Engineer: A phenylalanine on one of the target's helices sits among prolines and leucines, with basic residues around the edges of the site. The target is a DUF3291 domain-containing protein, or possibly one domain of it, and the binder is a three-helix miniprotein.

Target sequence: MPTLPWTTVNAPAPDSRAFVMASRFEVRSFRDVPRFFLRSLAAWKQVKTAPGAYGATLVAQPLKRTFWTLSAWEDKRALYTYAKTEPHRSIMTGLRSTTSGSVFTFWELPASQLPLDWADARRRLAEQEHADATGERGPSGTGPGTA

Starting binder: DDDDDERAIIFVARIFNIAFFSFVDYIERNGDDDDDDDDESFLRRARSDPIGRRYLEFIELSMELLMRLISRLQ

Modelled complex:
Amino acid sequence: MPTLPWTTVNAPAPDSRAFVMASRFEVRSFRDVPRFFLRSLAAWKQVKTAPGAYGATLVAQPLKRTFWTLSAWEDKRALYTYAKTEPHRSIMTGLRSTTSGSVFTFWELPASQLPLDWADARRRLAEQEHADATGERGPSGTGPGTA
Amino acid sequence: DDDDDERAIIFVARIFNIAFFSFVDYIERNGDDDDDDDDESFLRRARSDPIGRRYLEFIELSMELLMRLISRLQ
């Protein structure tokens, strides 16, 4: 399972809190998987220079047409600025037609607990997916565009 | 050197694209009952075929290499 392991971008201050986003994306067709993956790497590269980013990780399941992301930020504003900044804004717009489903969830924790655990992130994503399916809409398909 | 890393990324991405499309075409030719949402059936066919397994190994290695190369860029 191709994995970009947790990459620390900026070490947080000892007493700081982190604002976290986890996401799962499903791609409509196997033939769209290569483009989705390559564009997702460009978005990940942007995190490396994004103001306020603490770290990120990416997991690919190409044979399930599924991609998982996890990122930590100094606050919600840092995440939303990243999301609205190029190339991420254009990447997400361009990938929308290839995406059959997406789930986003957010939480806060002490930055001392970074790097994040995928077991907890996956549990939170499953809970959010269930909530979305019962008629409650989660965050928008662009994730951090909902404040 | 970022120029060499960028050239390597472009090369590996091109090879990854070719390999991935060839893999999908190969598996679809050898499985007539393919559907969009049956990842387990597709994966099972891919892993039970020696050629399919070699494609899968190469694809996953190329994805790992791309991830490592992009991590090195400034």

Analyst: That is the target's F37, which meets the binder's first and third helices. All structures and binding outcomes here are computational estimates, and none has been measured.

Engineer: Would F to M at binder position 20 be an affinity-maturing replacement?

Analyst: No, predicted affinity erodes sharply. In the first helix, F20 lies against the target's F30, V33 and P34, whereas the mutant has no reliable pose. A flexible methionine probably covers that hydrophobic patch less well than a broad ring. The starting binder remains the working design.

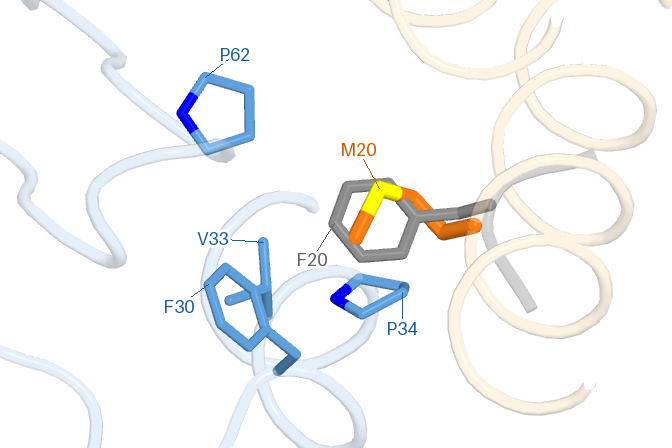
F to M at position 20 near the target's F30, V33, P34 and P62, with the old side chain gray, the new one orange and target residues blue. Each close-up shows one of several predicted models, with close polar atoms joined by dashes; only those that persist from model to model count as bonds in the text.

Engineer: How would N to T at position 17 change the interaction?

Analyst: It is predicted to weaken it. N17, in the first helix, only grazes the target's P34, and threonine sits more snugly there. Elsewhere, binder M67 gains target L41 while binder F16 loses target L38. That trade does not clearly explain the decline. N17 stays.

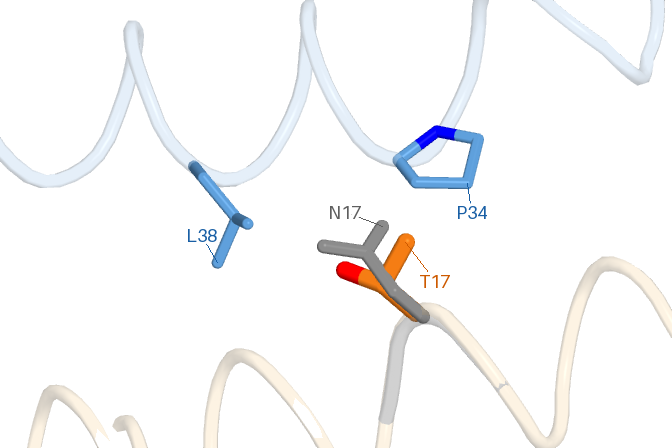
N to T at position 17, with the target's P34 and L38.

Engineer: Will the target be bound less tightly after A to S at position 13 and D to T at position 35?

Analyst: No, more tightly, by prediction. Serine in the first helix touches the target's L38 just as alanine does, and loop position 35 has no lasting target contact either way. The contacts leave the gain unexplained, but both replacements enter the working design.

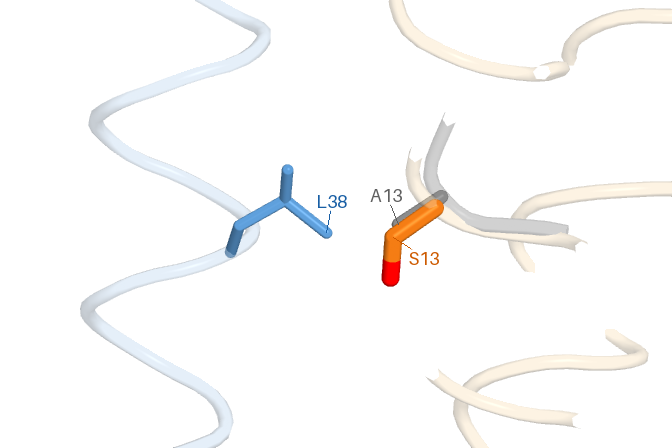
A to S at position 13, with the target's L38.

Engineer: My colleague thinks F to Y at position 23 with R to N at position 47 binds more poorly. Is that true?

Analyst: The prediction agrees, by a wide margin. F23 in the first helix rests on the target's L63, which tyrosine only brushes. In the second helix, R47's faint touch on that leucine disappears with asparagine. A hydroxyl may suit this greasy spot poorly, though either replacement could be responsible. Neither is kept.

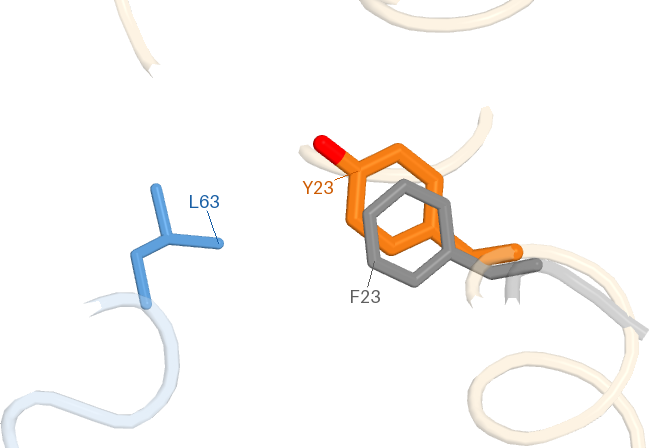
F to Y at position 23, with the target's L63.

Engineer: Would a mutant with M to R at position 67 outcompete the working design?

Analyst: No, it is predicted to lose heavily. From the third helix, M67 nestles among the target's P2, T3, L4, F37 and L58. With arginine there is no dependable pose, plausibly because a charge is costly in such nonpolar surroundings. M67 stays.

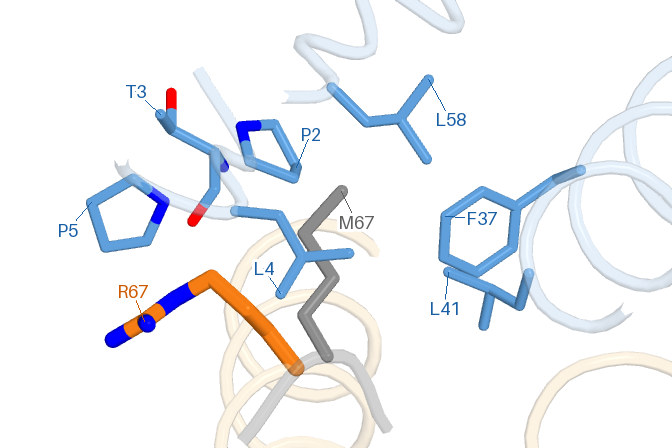
M to R at position 67, overlaid on the earlier design's pose, with the target's P2, T3, L4, P5, F37, L41 and L58.

Engineer: If E to Y at position 60 were the only difference, would binding remain the same?

Analyst: No, predicted binding increases. Glutamate in the third helix touches the target's P2, while tyrosine reaches both P2 and P62. Aromatic rings sit well against prolines, which may be the reason. Binder F20 also gains P62, although binder M67 and I70 lose target L58 and L41, respectively. Y60 joins the working design.

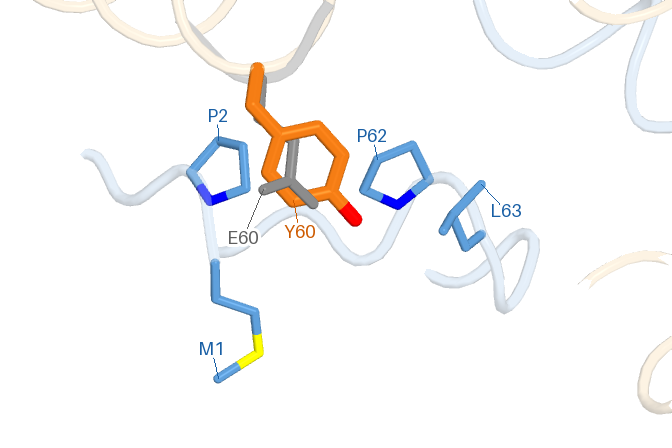
E to Y at position 60, with the target's M1, P2, P62 and L63.

Engineer: On that background, would F to M at position 20 with D to T at position 39 mature affinity?

Analyst: No, computed affinity erodes. Methionine does find a pose here, against the target's F30, V33 and P34, but misses the ring's contact with P62. In the second helix, T39 trades a salt bridge to target R65 for a hydrogen bond and touches target K64. Either could cost something, though methionine again looks a poor substitute. Both are dropped.

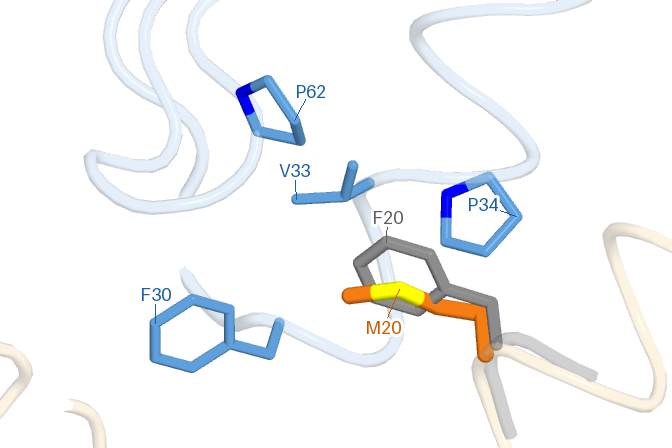
F to M at position 20, with the target's F30, V33, P34 and P62.

Engineer: How would the interaction change with E to K at position 28, Y to D at 60, E to T at 64 and I to Y at 70?

Analyst: It would be expected to weaken. E28's salt bridge with the target's R31 becomes a meeting of like charges. Along the third helix, D60 and T64 scarcely reach target P2, D60 loses P62, and Y70 exchanges target L4 and W44 for L41. The blame cannot be divided, and the working design stands.

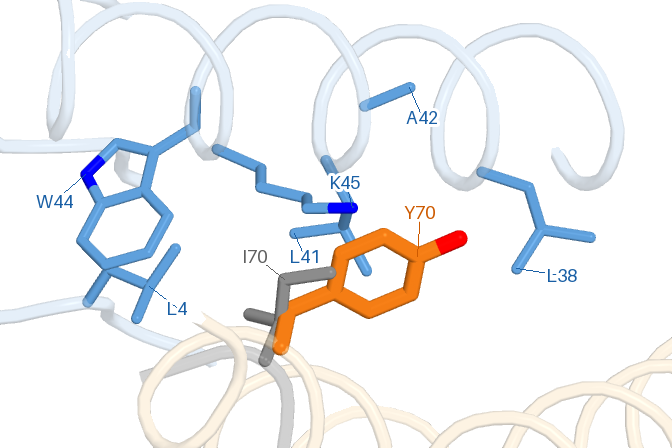
I to Y at position 70, with the target's L4, L38, L41, A42, W44 and K45.

Engineer: Is the target held less tightly after D to N at position 1, N to T at 17, F to N at 21 and S to A at 48?

Analyst: No, the prediction is tighter binding. T17 settles against the target's P34, N21 only skims the target R31 that F21 leans on, and binder F20 regains target F30. Positions 1 and 48 make no sustained target contact. Since T17 alone is unfavorable on the starting binder, context seems to matter, and no single replacement earns the credit. All four are carried forward.

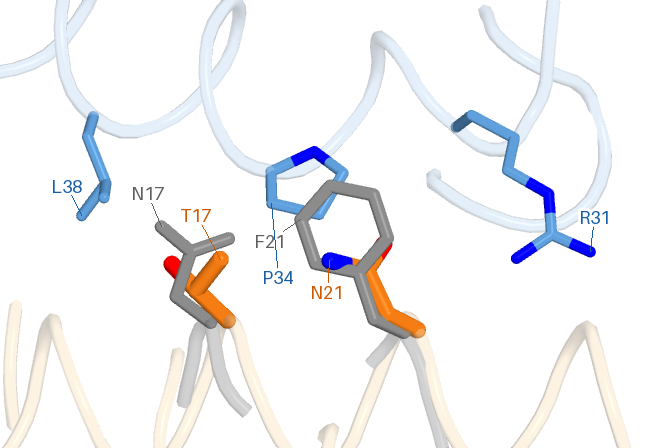
N to T at position 17 and F to N at position 21, with the target's R31, P34 and L38.

Engineer: Is my colleague right to expect poorer binding from L to E at position 43 with R to E at 68?

Analyst: No, predicted binding is comparable. In the second helix, E43 keeps leucine's contact with the target's L63 and adds a salt bridge to target K64. Position 68 stays clear of the target. The new charge pair may merely offset lost hydrophobic surface. The working design is unchanged.

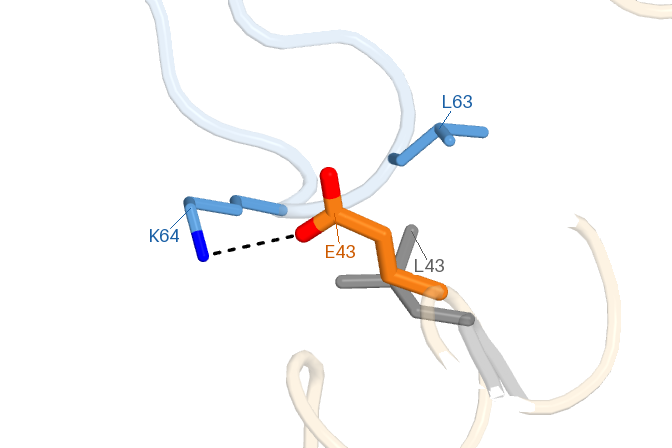
L to E at position 43, with the target's L63 and K64.

Engineer: Would E to P at position 28, L to F at 43, L to F at 56 and M to A at 63 together outcompete the working design?

Analyst: No, that mutant is expected to lose by a lot. Proline removes the salt bridge to the target's R31, and both phenylalanines still meet target L63. In the third helix, binder M63 spans target P2, F37 and P62, but alanine falls short of P62. Binder L66 also loses F37. Thinner central packing and a helix-disrupting proline are both plausible causes. None is kept.

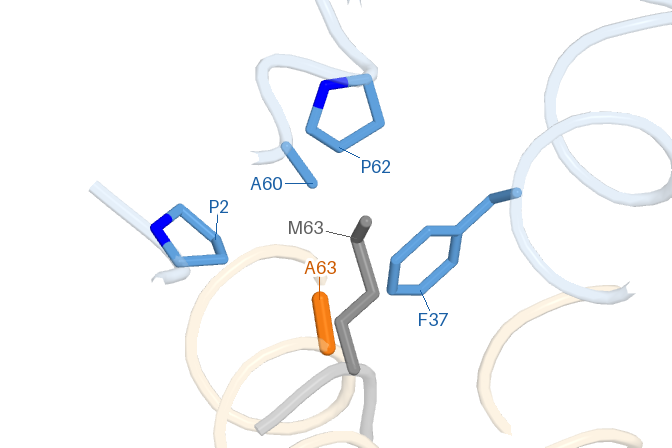
M to A at position 63, with the target's P2, F37, A60 and P62.

Engineer: With S to R at position 71 as the only difference, would binding stay the same?

Analyst: Yes, about the same in the prediction. Near the end of the third helix, arginine keeps the backbone hydrogen bond to the target's K48 and also lies along target L4, P5 and W44. Extra contact at this edge brings no evident benefit, so S71 stays.

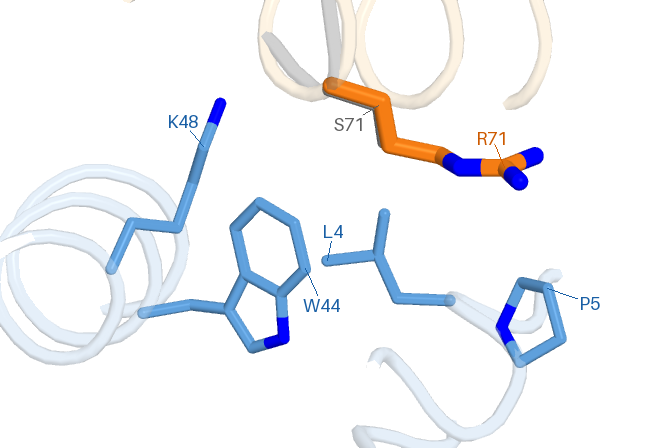
S to R at position 71, with the target's L4, P5, W44 and K48.

Engineer: Would T to L at position 17, D to Y at 39, L to F at 56 and S to M at 71 be affinity-maturing?

Analyst: No, modelled affinity erodes. L17 adds the target's L38, F56 keeps target L63, and M71 reaches target L4, P5 and W44. Y39 touches target F30 and K64 but gives up the R65 salt bridge, while binder F20 and I70 lose target F30 and L4, respectively. The added bulk may displace existing contacts. The set is discarded.

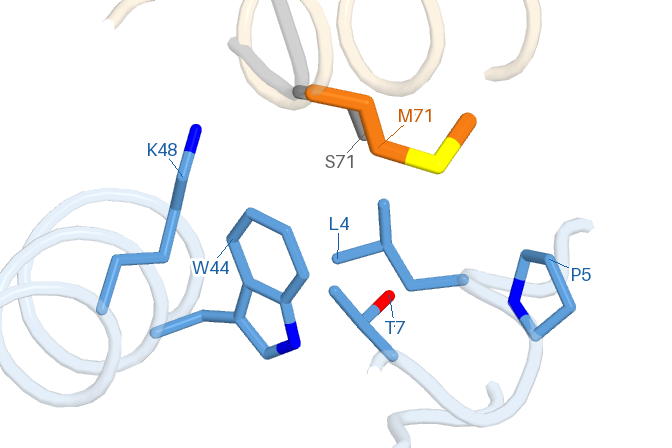
S to M at position 71, with the target's L4, P5, T7, W44 and K48.

Engineer: How would F to Y at position 42, L to Y at 56, L to G at 66 and M to Q at 67 alter the interaction?

Analyst: They are predicted to weaken it greatly, with no credible pose remaining. In the working design, F42 meets the target's F30, L56 meets target L63, and L66 and M67 both meet target F37. Each replacement adds polarity or removes a side chain at a hydrophobic contact, and glycine can also destabilize a helix. None is carried forward.

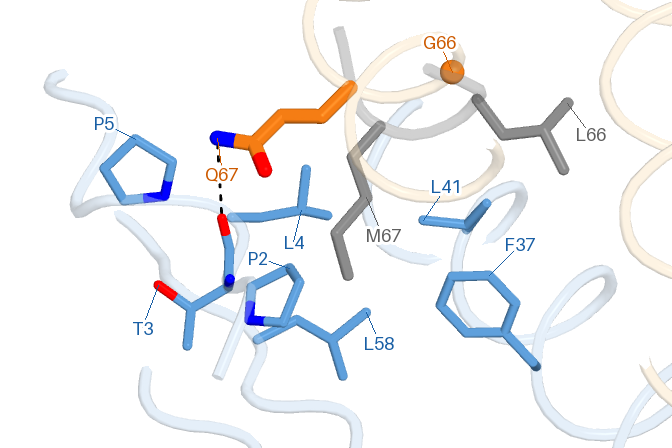
M to Q at position 67 and L to G at position 66, with the target's P2, T3, L4, P5, F37, L41 and L58.

Engineer: Will F to L at position 42 leave the target less tightly bound?

Analyst: No, about equally tightly, as modelled. Leucine in the second helix rests against the target's F30 as phenylalanine does, suggesting that this contact does not need a ring. With nothing gained, F42 stays.

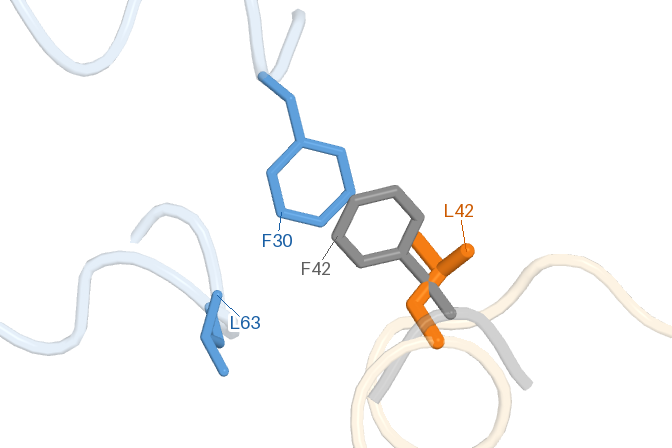
F to L at position 42, with the target's F30 and L63.

Engineer: My colleague expects poorer binding with F to H at position 16, V to R at 24, L to P at 43 and L to I at 66. What is your view?

Analyst: The prediction backs your colleague: binding is much poorer, with no trustworthy pose. F16 normally covers the target's P34, F37 and L38, and V24 meets target F30 and R31. Histidine is more polar, arginine would face another positive charge, and proline may disrupt the second helix. Their effects cannot be separated from that of I66, which replaces a contact with F37. All are dropped.

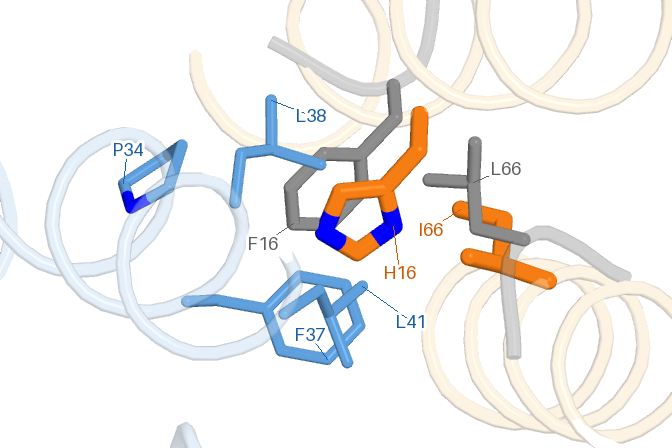
F to H at position 16 and L to I at position 66, with the target's P34, F37, L38 and L41.

Engineer: Would a mutant with S to R at position 13, Y to L at 60, L to I at 66 and I to T at 70 outcompete the working design?

Analyst: No, it is predicted to lose. R13 still meets the target's L38, L60 touches target P2 and P62, and I66 adds L38 to its contact with F37. The visible loss is at position 70, where the smaller, polar threonine keeps target W44 but lets go of L4 and K45. That makes it a suspect, though it is not isolated. The working design holds.

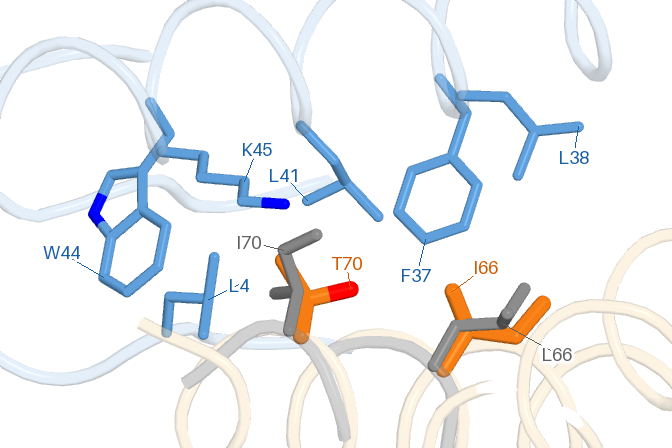
I to T at position 70 and L to I at position 66, with the target's L4, F37, L38, L41, W44 and K45.

Engineer: If M to W at position 67 were the sole difference, would binding be unchanged?

Analyst: No, computed binding decreases. Tryptophan keeps the target's L4 and reaches P5 and W44, but leaves P2, T3 and F37. Binder L66 loses F37 too. The rigid ring apparently cannot follow methionine's path, so being hydrophobic seems insufficient without the matching shape. M67 stays.

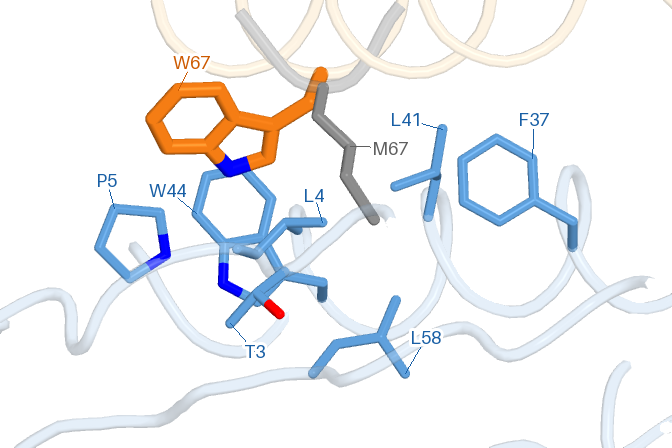
M to W at position 67, with the target's T3, L4, P5, F37, L41, W44 and L58.

Engineer: Would M to E at position 63 count as affinity-maturing?

Analyst: No, predicted affinity falls steeply. Glutamate touches the same target residues as methionine, P2, F37 and P62, but none can balance its charge. Burying a carboxylate there is the likely cost. Nearby, binder Y60 loses target P62 and binder F16 loses target L38. M63 stays.

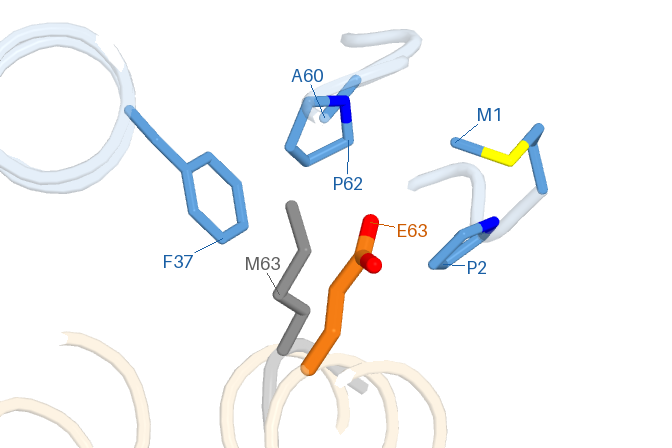
M to E at position 63, with the target's M1, P2, F37, A60 and P62.

Engineer: Which design comes out best overall?

Analyst: The working design, which is predicted to bind far better than the start and has a confidently modelled interface. It carries D to N at position 1, A to S at 13, N to T at 17, F to N at 21, D to T at 35, S to A at 48 and E to Y at 60.

Final binder: NDDDDERAIIFVSRIFTIAFNSFVDYIERNGDDDTDDDDESFLRRARADPIGRRYLEFIYLSMELLMRLISRLQ

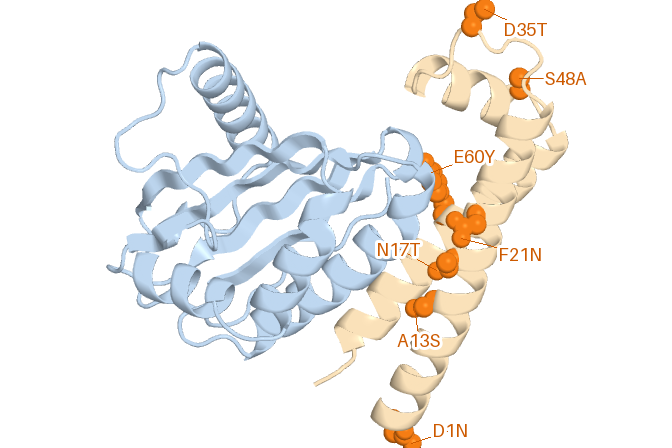
The whole final complex, with the target pale blue, the binder pale orange and side chains that differ from the start as orange spheres.

Engineer: What does this target want from a binder?

Analyst: The predictions favor a well-fitted hydrophobic face. On the binder, that means methionines at 63 and 67 against the target's P2 and F37, phenylalanine at 20 over target F30, V33 and P34, and tyrosine at 60 beside target P62. Binder F16, F23, V24, L66 and I70 complete the face, though the evidence for them comes from combined replacements. Position 42 accepts leucine or phenylalanine.

At the rim, the favored design keeps acidic residues at 25, 28 and 39, paired with the target's R31 and R65. Further contacts from 43 or 71 bring no predicted gain. The predictions disfavor charge at 63 or 67, tryptophan at 67 and methionine at 20, and less certainly polar groups on the hydrophobic face or proline and glycine within the helices.